A tyrosine sits at the very end of this target, a DUF960 domain-containing protein from Enterococcus. It borders a site of hydrophobic strands and acidic loops, which we approach with an antibody Fv. The structures here are modeled, so every effect on binding is a prediction rather than a measurement.

The target: MAKEEKEMFQNKGQRYVTKGVMDSLPVEFQALCWNLIDQNVQKQLPLDYLQIFEFSTEKGNQKLVHRQEEPEERKEYLISPKLCLKSVSQKIWVIDSGEYQTMLLPEEY

The starting Fv: VH: QVQLVQSGGGVVQPGRSLKLSCLASGYKFRYSSMNWVKQRPGRGLEWIGRINITLGTTHYNQDFKDRFTISRDKSKNTLYLQMNSLRPEDTAVYYCARYFNISLADWGQGTLVTVSS VL: DIQMTQSPSTLSASVGDRVTITCKASENINNYLSWYQQKPGKAPKLLIYGASNLQTGVPSRFSGSGSGTDFTLTISSLQPDDFATYYCGQVRSDPKTFGQGTKVEVK

The two are predicted to dock like this:
């Protein structure tokens, strides 16, 4: 039985970030998260409504894991210091709820 | 398609305990915020509390904090409500509800608990 | 705690009527207000979230308006399926709280 899939993250004009994200994640990293989602939309990849971003430091380097559960996908990135000099260890969720898309901290949920 | 299937209710004597279950499917239970809501017969809705499924942290309505405990089993996609020292005024239908998109978007079918003196 | 007060408590109406239900919050809740419909023996069903956004699958005769403390649910032309109890609920802060309900019944 064919299922009609709703295309996720199609409405860029209704994007929001929480105060917690604004206070804890550099705007450059926020923009990177949105950009990675947009690249996947442009590639016409199937996107989950929940996008997970995990920022960490590994051997002095800023690392980012971008993943989703369904379909299961995971990509790792090493973030250039030229993008941002701050070191961040932070988990970020981005949720598409139909009307808008929200970037938030897991604990805010 | 989100589904919340409840179980565990029944008739019990005052002073006894019950544990209600809410089995979730059709969404990422592990990454969700879940709630319990009480409704006495012919009365309105009263929020009991919520749990962040990922972190396990709970928040309660103070009226229930002493006797009711919210928990979950992430591997079984199941939310629980432990109710202790039950009183006749606890007679109600109990709903589990999924928080999504700044609302209680999805509700279980409800579980009737009757505390008969 | 944020108190939610609905008006009226009971409303008699006929099919085709325009029905208006109001909800007042005891303090500012921005747009963190939802409307729910409940029929006897059934769970509440979300109608409106964020004060004015129609939930998927809800008929367009339902609409919500307001922000801050004063909110309104409107049914533009009441249908037989709309006889039910309606609740507003806020999620701005814990404890989450609901209005006492408005029963819409056959005139």

Numbering runs sequentially along each chain, not by an antibody scheme. Antibody residues are marked heavy or light, and the rest belong to the target. Each candidate is compared with the parent sequence, the best design up to that point.

Q: What happens with tryptophan in place of heavy Tyr27, glycine in place of heavy Arg50 and arginine in place of light Tyr49?

A: Heavy Tyr27 grazes the target's Tyr49, heavy Arg50 grazes Tyr109, and light Tyr49, a framework residue, rests against Glu99 and Tyr100. The candidate comes out far behind in the prediction. No reliable pose emerges, and the three effects cannot be separated.

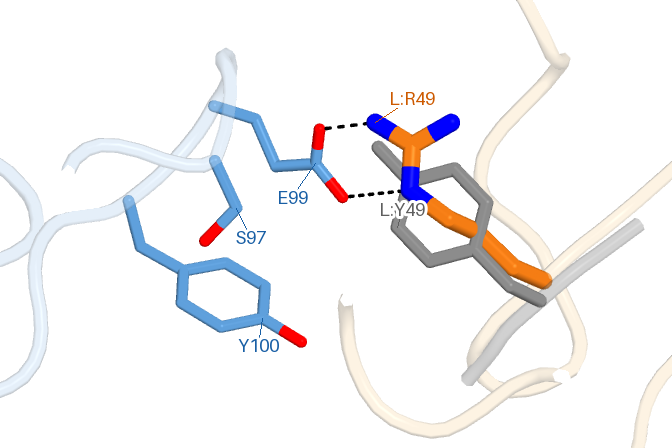
Arginine in place of light Tyr49 near Ser97, Glu99 and Tyr100, with the old side chain gray, the new one orange and the target blue. Here and below, any dashes link polar atoms that lie close in one sampled model; some don't hold up in repeat predictions, and the text doesn't count them.

Q: How about aspartate in place of heavy Ile102?

A: This CDR-H3 isoleucine only brushes Tyr100. Computed binding goes down. The antibody adopts a different pose, where the aspartate forms salt bridges with Arg67 and Lys91 but lies near the like-charged Glu54. A charge seems a poor substitute for a nonpolar group here.

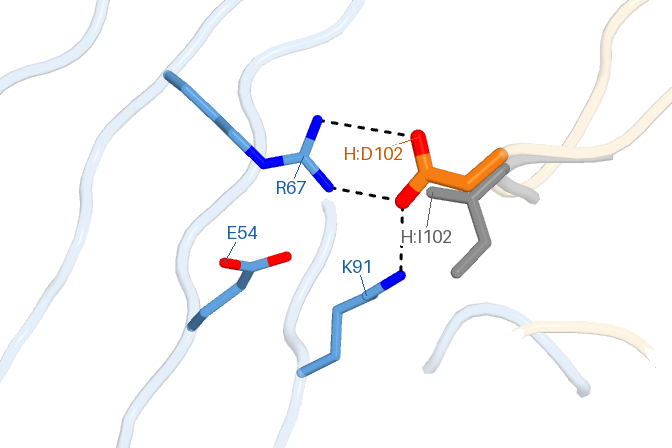
Aspartate in place of heavy Ile102 near Glu54, Arg67 and Lys91, with the old binder laid onto the new pose.

Q: What about valine in place of heavy Tyr31 and glycine in place of heavy Asn52?

A: The CDR-H1 tyrosine lies against Leu50, Ile52, Glu69 and Trp93 and hydrogen-bonds to Glu69. The CDR-H2 asparagine bonds to the Pro106 backbone. The calculation strongly disfavors the pair and finds no convincing pose. Neither new side chain can hydrogen-bond, and valine covers less surface, so either edit could be responsible.

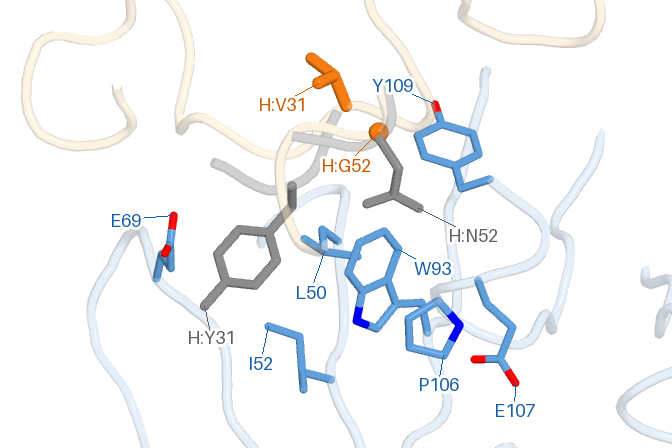
Valine in place of heavy Tyr31 and glycine in place of heavy Asn52, overlaid on the parent's pose near Leu50, Glu69, Trp93 and Pro106.

Q: And arginine in place of heavy Lys28, with phenylalanine in place of heavy Arg50?

A: The CDR-H1 lysine makes salt bridges with Asp48 and Glu69, contacts Leu50, and bonds through the backbone to the target's Tyr49. Heavy Arg50 lightly touches Tyr109. This candidate ranks far worse, with no dependable pose. Position 28 keeps its charge, so the cause may be arginine's shape or the change at heavy 50.

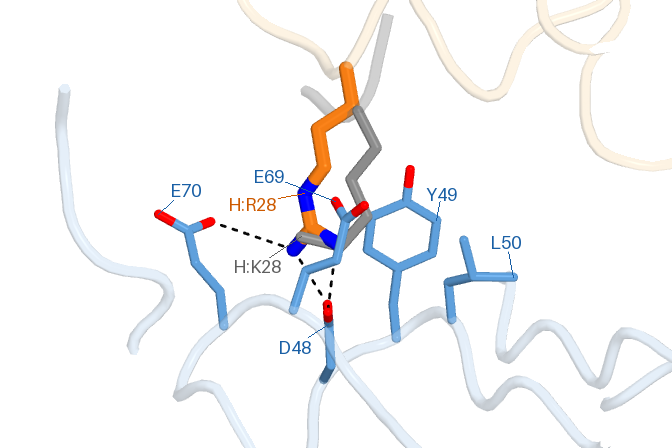
Arginine in place of heavy Lys28, with Asp48, Tyr49, Leu50, Glu69 and Glu70 of the target.

Q: What comes of asparagine in place of heavy Thr54, tryptophan in place of heavy Asn101 and alanine in place of light Asn53?

A: Heavy Thr54 leans on Trp93, heavy Asn101 hydrogen-bonds to Ser97, and light Asn53 skims Glu99. Predicted affinity increases, and this becomes the parent sequence.

The tryptophan spreads across Thr18, Thr102, Leu104 and Tyr109 and hydrogen-bonds to Thr102. Heavy Asn54 stays on Trp93, and light Ala53 settles against Glu99. Elsewhere, light Asn31 gains a bond to Tyr100 and light Tyr49 one to the Glu99 backbone, while heavy Lys28 loses its bridge to Glu69. The large ring plausibly buries more surface, though no edit can take sole credit.

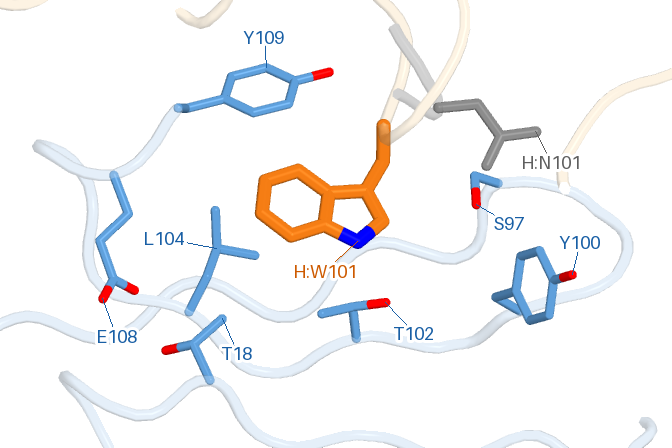
Tryptophan in place of heavy Asn101 among Thr18, Ser97, Thr102, Leu104 and Tyr109.

Q: What do isoleucine in place of heavy Tyr27 and isoleucine in place of light Thr56 do?

A: The tyrosine grazes the target's Tyr49, and the CDR-L2 threonine has no lasting contact. Computed binding goes down sharply. Heavy Ile27 makes no consistent contact, and light Ile56 just reaches Glu4 and Lys6. Heavy Lys28 regains its Glu69 bridge but loses its backbone bond, and heavy Tyr31 loses its bond to Glu69. Perhaps the ring at heavy 27 helps hold CDR-H1 in shape.

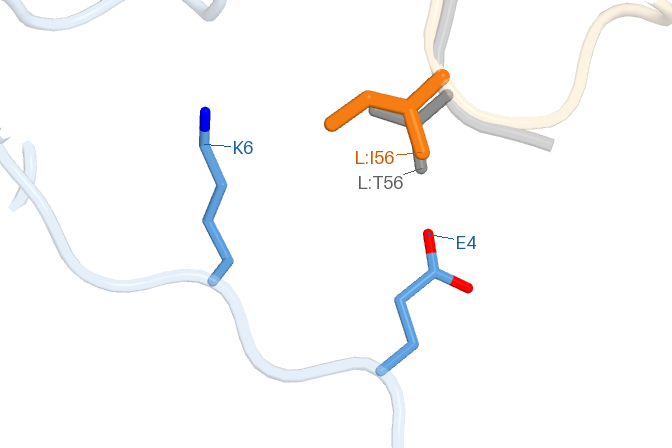
Isoleucine in place of light Thr56 beside Glu4 and Lys6.

Q: How does CDR-H2 respond to isoleucine in place of heavy Arg50 and tyrosine in place of heavy Asn52?

A: The arginine sits at the edge of Tyr109, and the asparagine bonds to the Pro106 backbone. The pair ranks much worse and yields no trustworthy pose. A bulky ring may be unable to reproduce that short-range bond, though the arginine's loss could matter too.

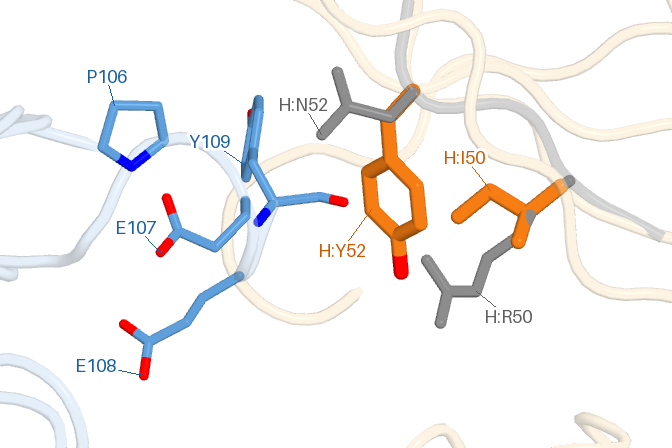
Tyrosine in place of heavy Asn52 and isoleucine in place of heavy Arg50, overlaid on the parent's pose beside Pro106 through Tyr109.

Q: What about lysine in place of heavy Tyr99 and serine in place of light Tyr49?

A: Heavy Tyr99 lies against Tyr109 and makes a backbone hydrogen bond to it. Light Tyr49 covers Glu99 and Tyr100 and bonds to the Glu99 backbone. Predicted affinity decreases steeply, leaving no clear pose. Both edits remove a ring that meets a target tyrosine, which probably costs packing.

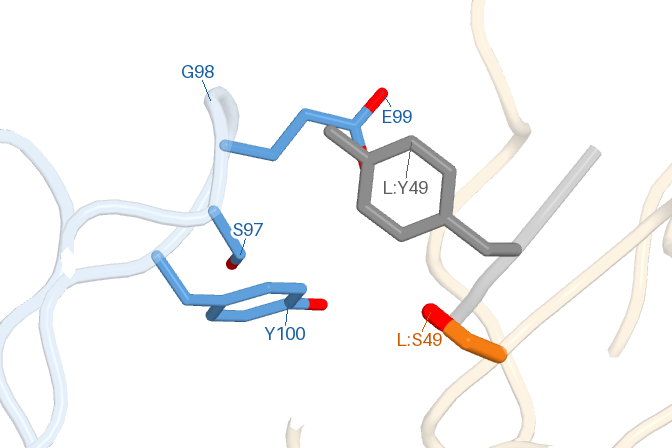
Serine in place of light Tyr49 beside the loop from Ser97 to Tyr100.

Q: What does phenylalanine in place of heavy Ile102 do?

A: In the current parent, the isoleucine rests on Tyr100. The edit is favored by the calculation and is carried forward. Phenylalanine keeps that partner, heavy Trp101 adds Glu108, and light Tyr49 gains a bond to the Ser97 backbone, although light Asn31 loses its bond to Tyr100. A flat ring likely fits the target's tyrosine better than a branched chain does.

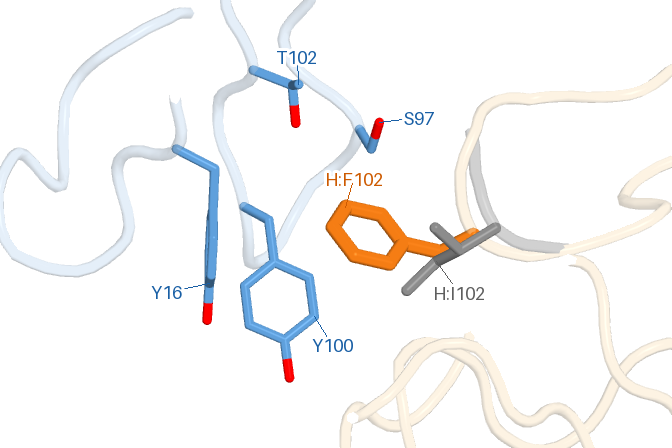
Phenylalanine in place of heavy Ile102 with Tyr16, Ser97, Tyr100 and Thr102.

Q: And tyrosine in place of heavy Phe100, with asparagine in place of heavy Trp101?

A: The phenylalanine contacts the target's Tyr49 and Ser97, while the tryptophan spans Thr18, Ile95, Thr102, Leu104, Glu108 and Tyr109. The candidate comes out far behind in the prediction, without a credible pose. Losing the broad ring may hurt, but the starting design docks with asparagine there, so the added hydroxyl is also suspect.

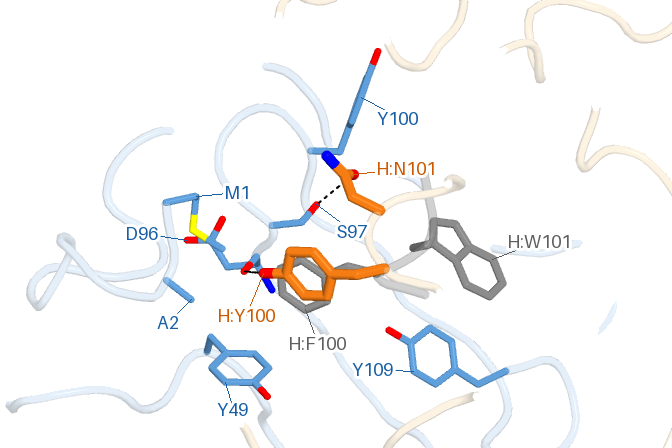
Asparagine in place of heavy Trp101 and tyrosine in place of heavy Phe100, near the target's Tyr49, Ser97, Tyr100 and Tyr109.

Q: What follows from leucine in place of heavy Asn54 and tryptophan in place of heavy Phe102?

A: The asparagine touches Trp93 and the phenylalanine Tyr100. Computed binding goes up, giving a new parent sequence. Leucine stays against Trp93, and tryptophan reaches Tyr16 as well as Tyr100. Both offer more nonpolar surface to aromatic partners, so either or both may account for the gain.

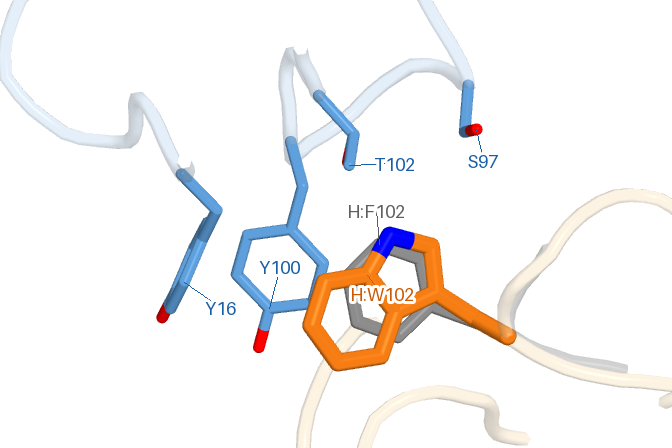
Tryptophan in place of heavy Phe102 with Tyr16, Ser97, Tyr100 and Thr102.

Q: How about threonine in place of heavy Tyr31, valine in place of heavy Tyr99 and asparagine in place of light Tyr49?

A: These tyrosines meet, respectively, the patch around Leu50 and Trp93, the terminal Tyr109, and the Ser97 to Tyr100 loop. The calculation heavily disfavors the set, and the pose is uncertain. The smaller side chains presumably leave gaps across the site.

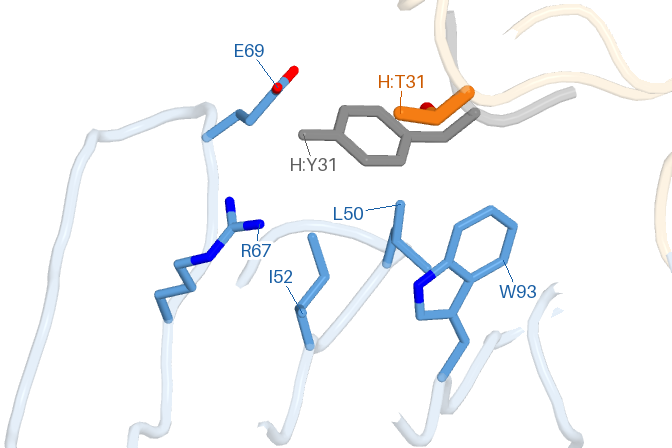
Threonine in place of heavy Tyr31, overlaid on the parent's pose near Leu50, Ile52, Glu69 and Trp93.

Q: What happens with tyrosine in place of heavy Phe100, asparagine in place of heavy Trp101 and threonine in place of heavy Trp102?

A: Together these CDR-H3 rings cover a surface that includes the target's Tyr16, Tyr49, Ile95, Tyr100 and Tyr109. The candidate ranks far worse, and no reliable pose appears. A smaller, more polar loop tip probably cannot fill the same space.

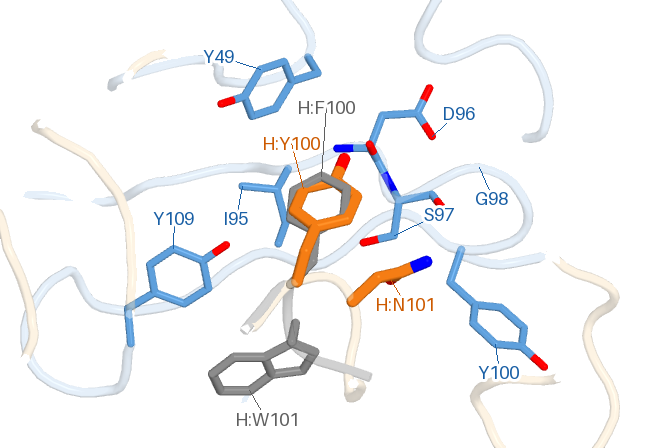
Asparagine in place of heavy Trp101 and tyrosine in place of heavy Phe100, overlaid on the parent's pose near Ile95, Ser97 and Tyr109.

Q: What does histidine in place of light Tyr49 do?

A: The tyrosine lies on Glu99 and Tyr100 and bonds to the backbones of Ser97 and Glu99. Predicted affinity decreases. Histidine retains only the Tyr100 contact, suggesting that tyrosine's reach and hydroxyl matter in addition to its ring.

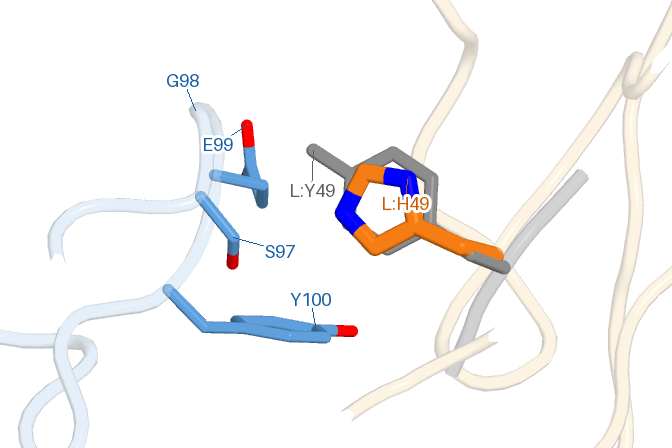
Histidine in place of light Tyr49 beside Ser97, Gly98, Glu99 and Tyr100.

Q: And lysine in place of heavy Arg98?

A: This arginine at the base of CDR-H3 only skims the target's Tyr49. The edit is disfavored by the calculation. Lysine has no persistent contact, but so small a change at the interface does not explain the result.

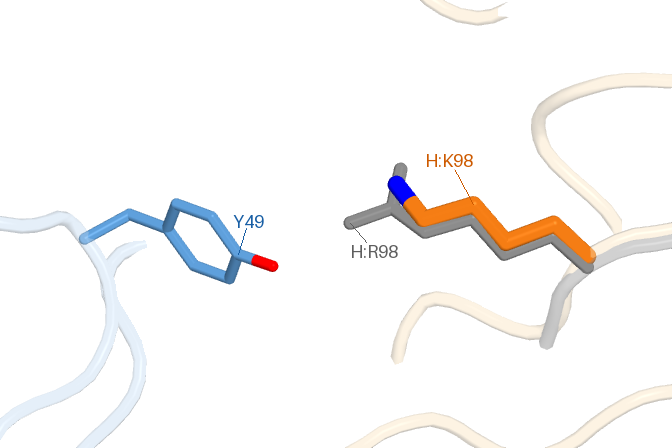
Lysine in place of heavy Arg98 near the target's Tyr49.

Q: What about methionine in place of heavy Tyr31, lysine in place of heavy Asn52 and arginine in place of heavy Leu55?

A: The tyrosine covers the Leu50 and Trp93 patch and bonds to Glu69, the asparagine bonds to the Pro106 backbone, and the leucine rests on Glu107. Computed binding goes down a long way, with no settled pose. Positive charge near Glu107 and Glu108 apparently does not make up for the contacts given up.

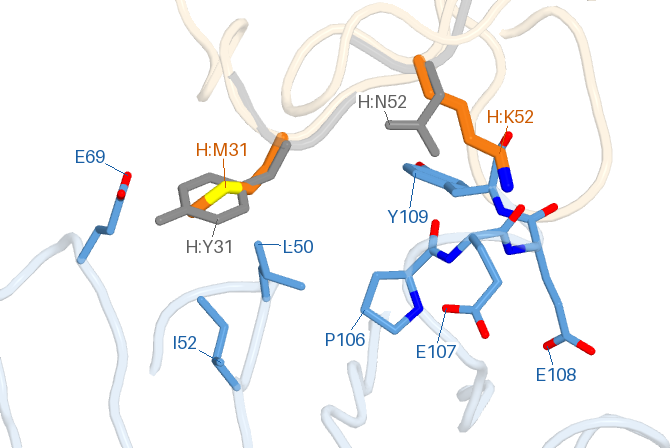
Methionine in place of heavy Tyr31 and lysine in place of heavy Asn52, overlaid on the parent's pose near Leu50, Glu69, Pro106 and Glu107.

The best design overall carries heavy Leu54, heavy Trp101, heavy Trp102 and light Ala53. It comes out far ahead of the start in the prediction, with a confidently modeled interface.

Its sequence: VH: QVQLVQSGGGVVQPGRSLKLSCLASGYKFRYSSMNWVKQRPGRGLEWIGRINILLGTTHYNQDFKDRFTISRDKSKNTLYLQMNSLRPEDTAVYYCARYFWWSLADWGQGTLVTVSS VL: DIQMTQSPSTLSASVGDRVTITCKASENINNYLSWYQQKPGKAPKLLIYGASALQTGVPSRFSGSGSGTDFTLTISSLQPDDFATYYCGQVRSDPKTFGQGTKVEVK

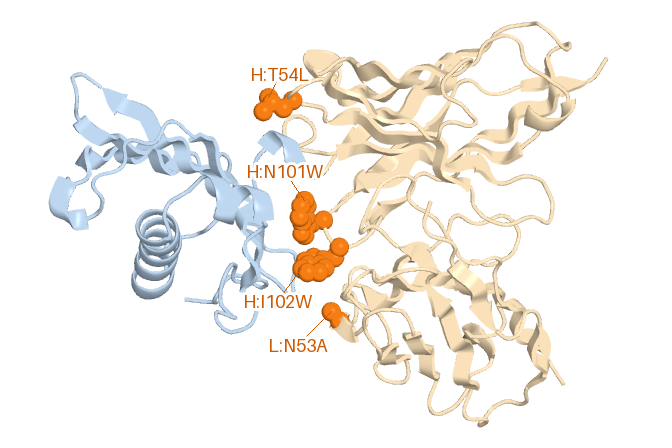
The whole final complex, target pale blue and binder pale orange, with side chains that differ from the start as orange spheres.

What does this target want? The predictions favor an aromatic CDR-H3: heavy Tyr99 on Tyr109, heavy Phe100 by Ile95, heavy Trp101 between Thr18 and Tyr109, and a large ring at heavy 102 against Tyr100. They also favor tyrosine at light 49, where it bonds to the target's loop backbone. The best design adds small or nonpolar support from light Ala53 on Glu99 and heavy Leu54 on Trp93.

Several original residues look worth keeping, although they are only ever changed alongside others: heavy Lys28 by Asp48, heavy Tyr31 on the hydrophobic strands, and heavy Arg50 and heavy Asn52, which bond to the backbone of the target's tail in the final model. The calculations argue against shrinking the interface rings, putting an acid at heavy 102, or assuming that lightly touching residues such as heavy Tyr27 and heavy Arg98 are free to change.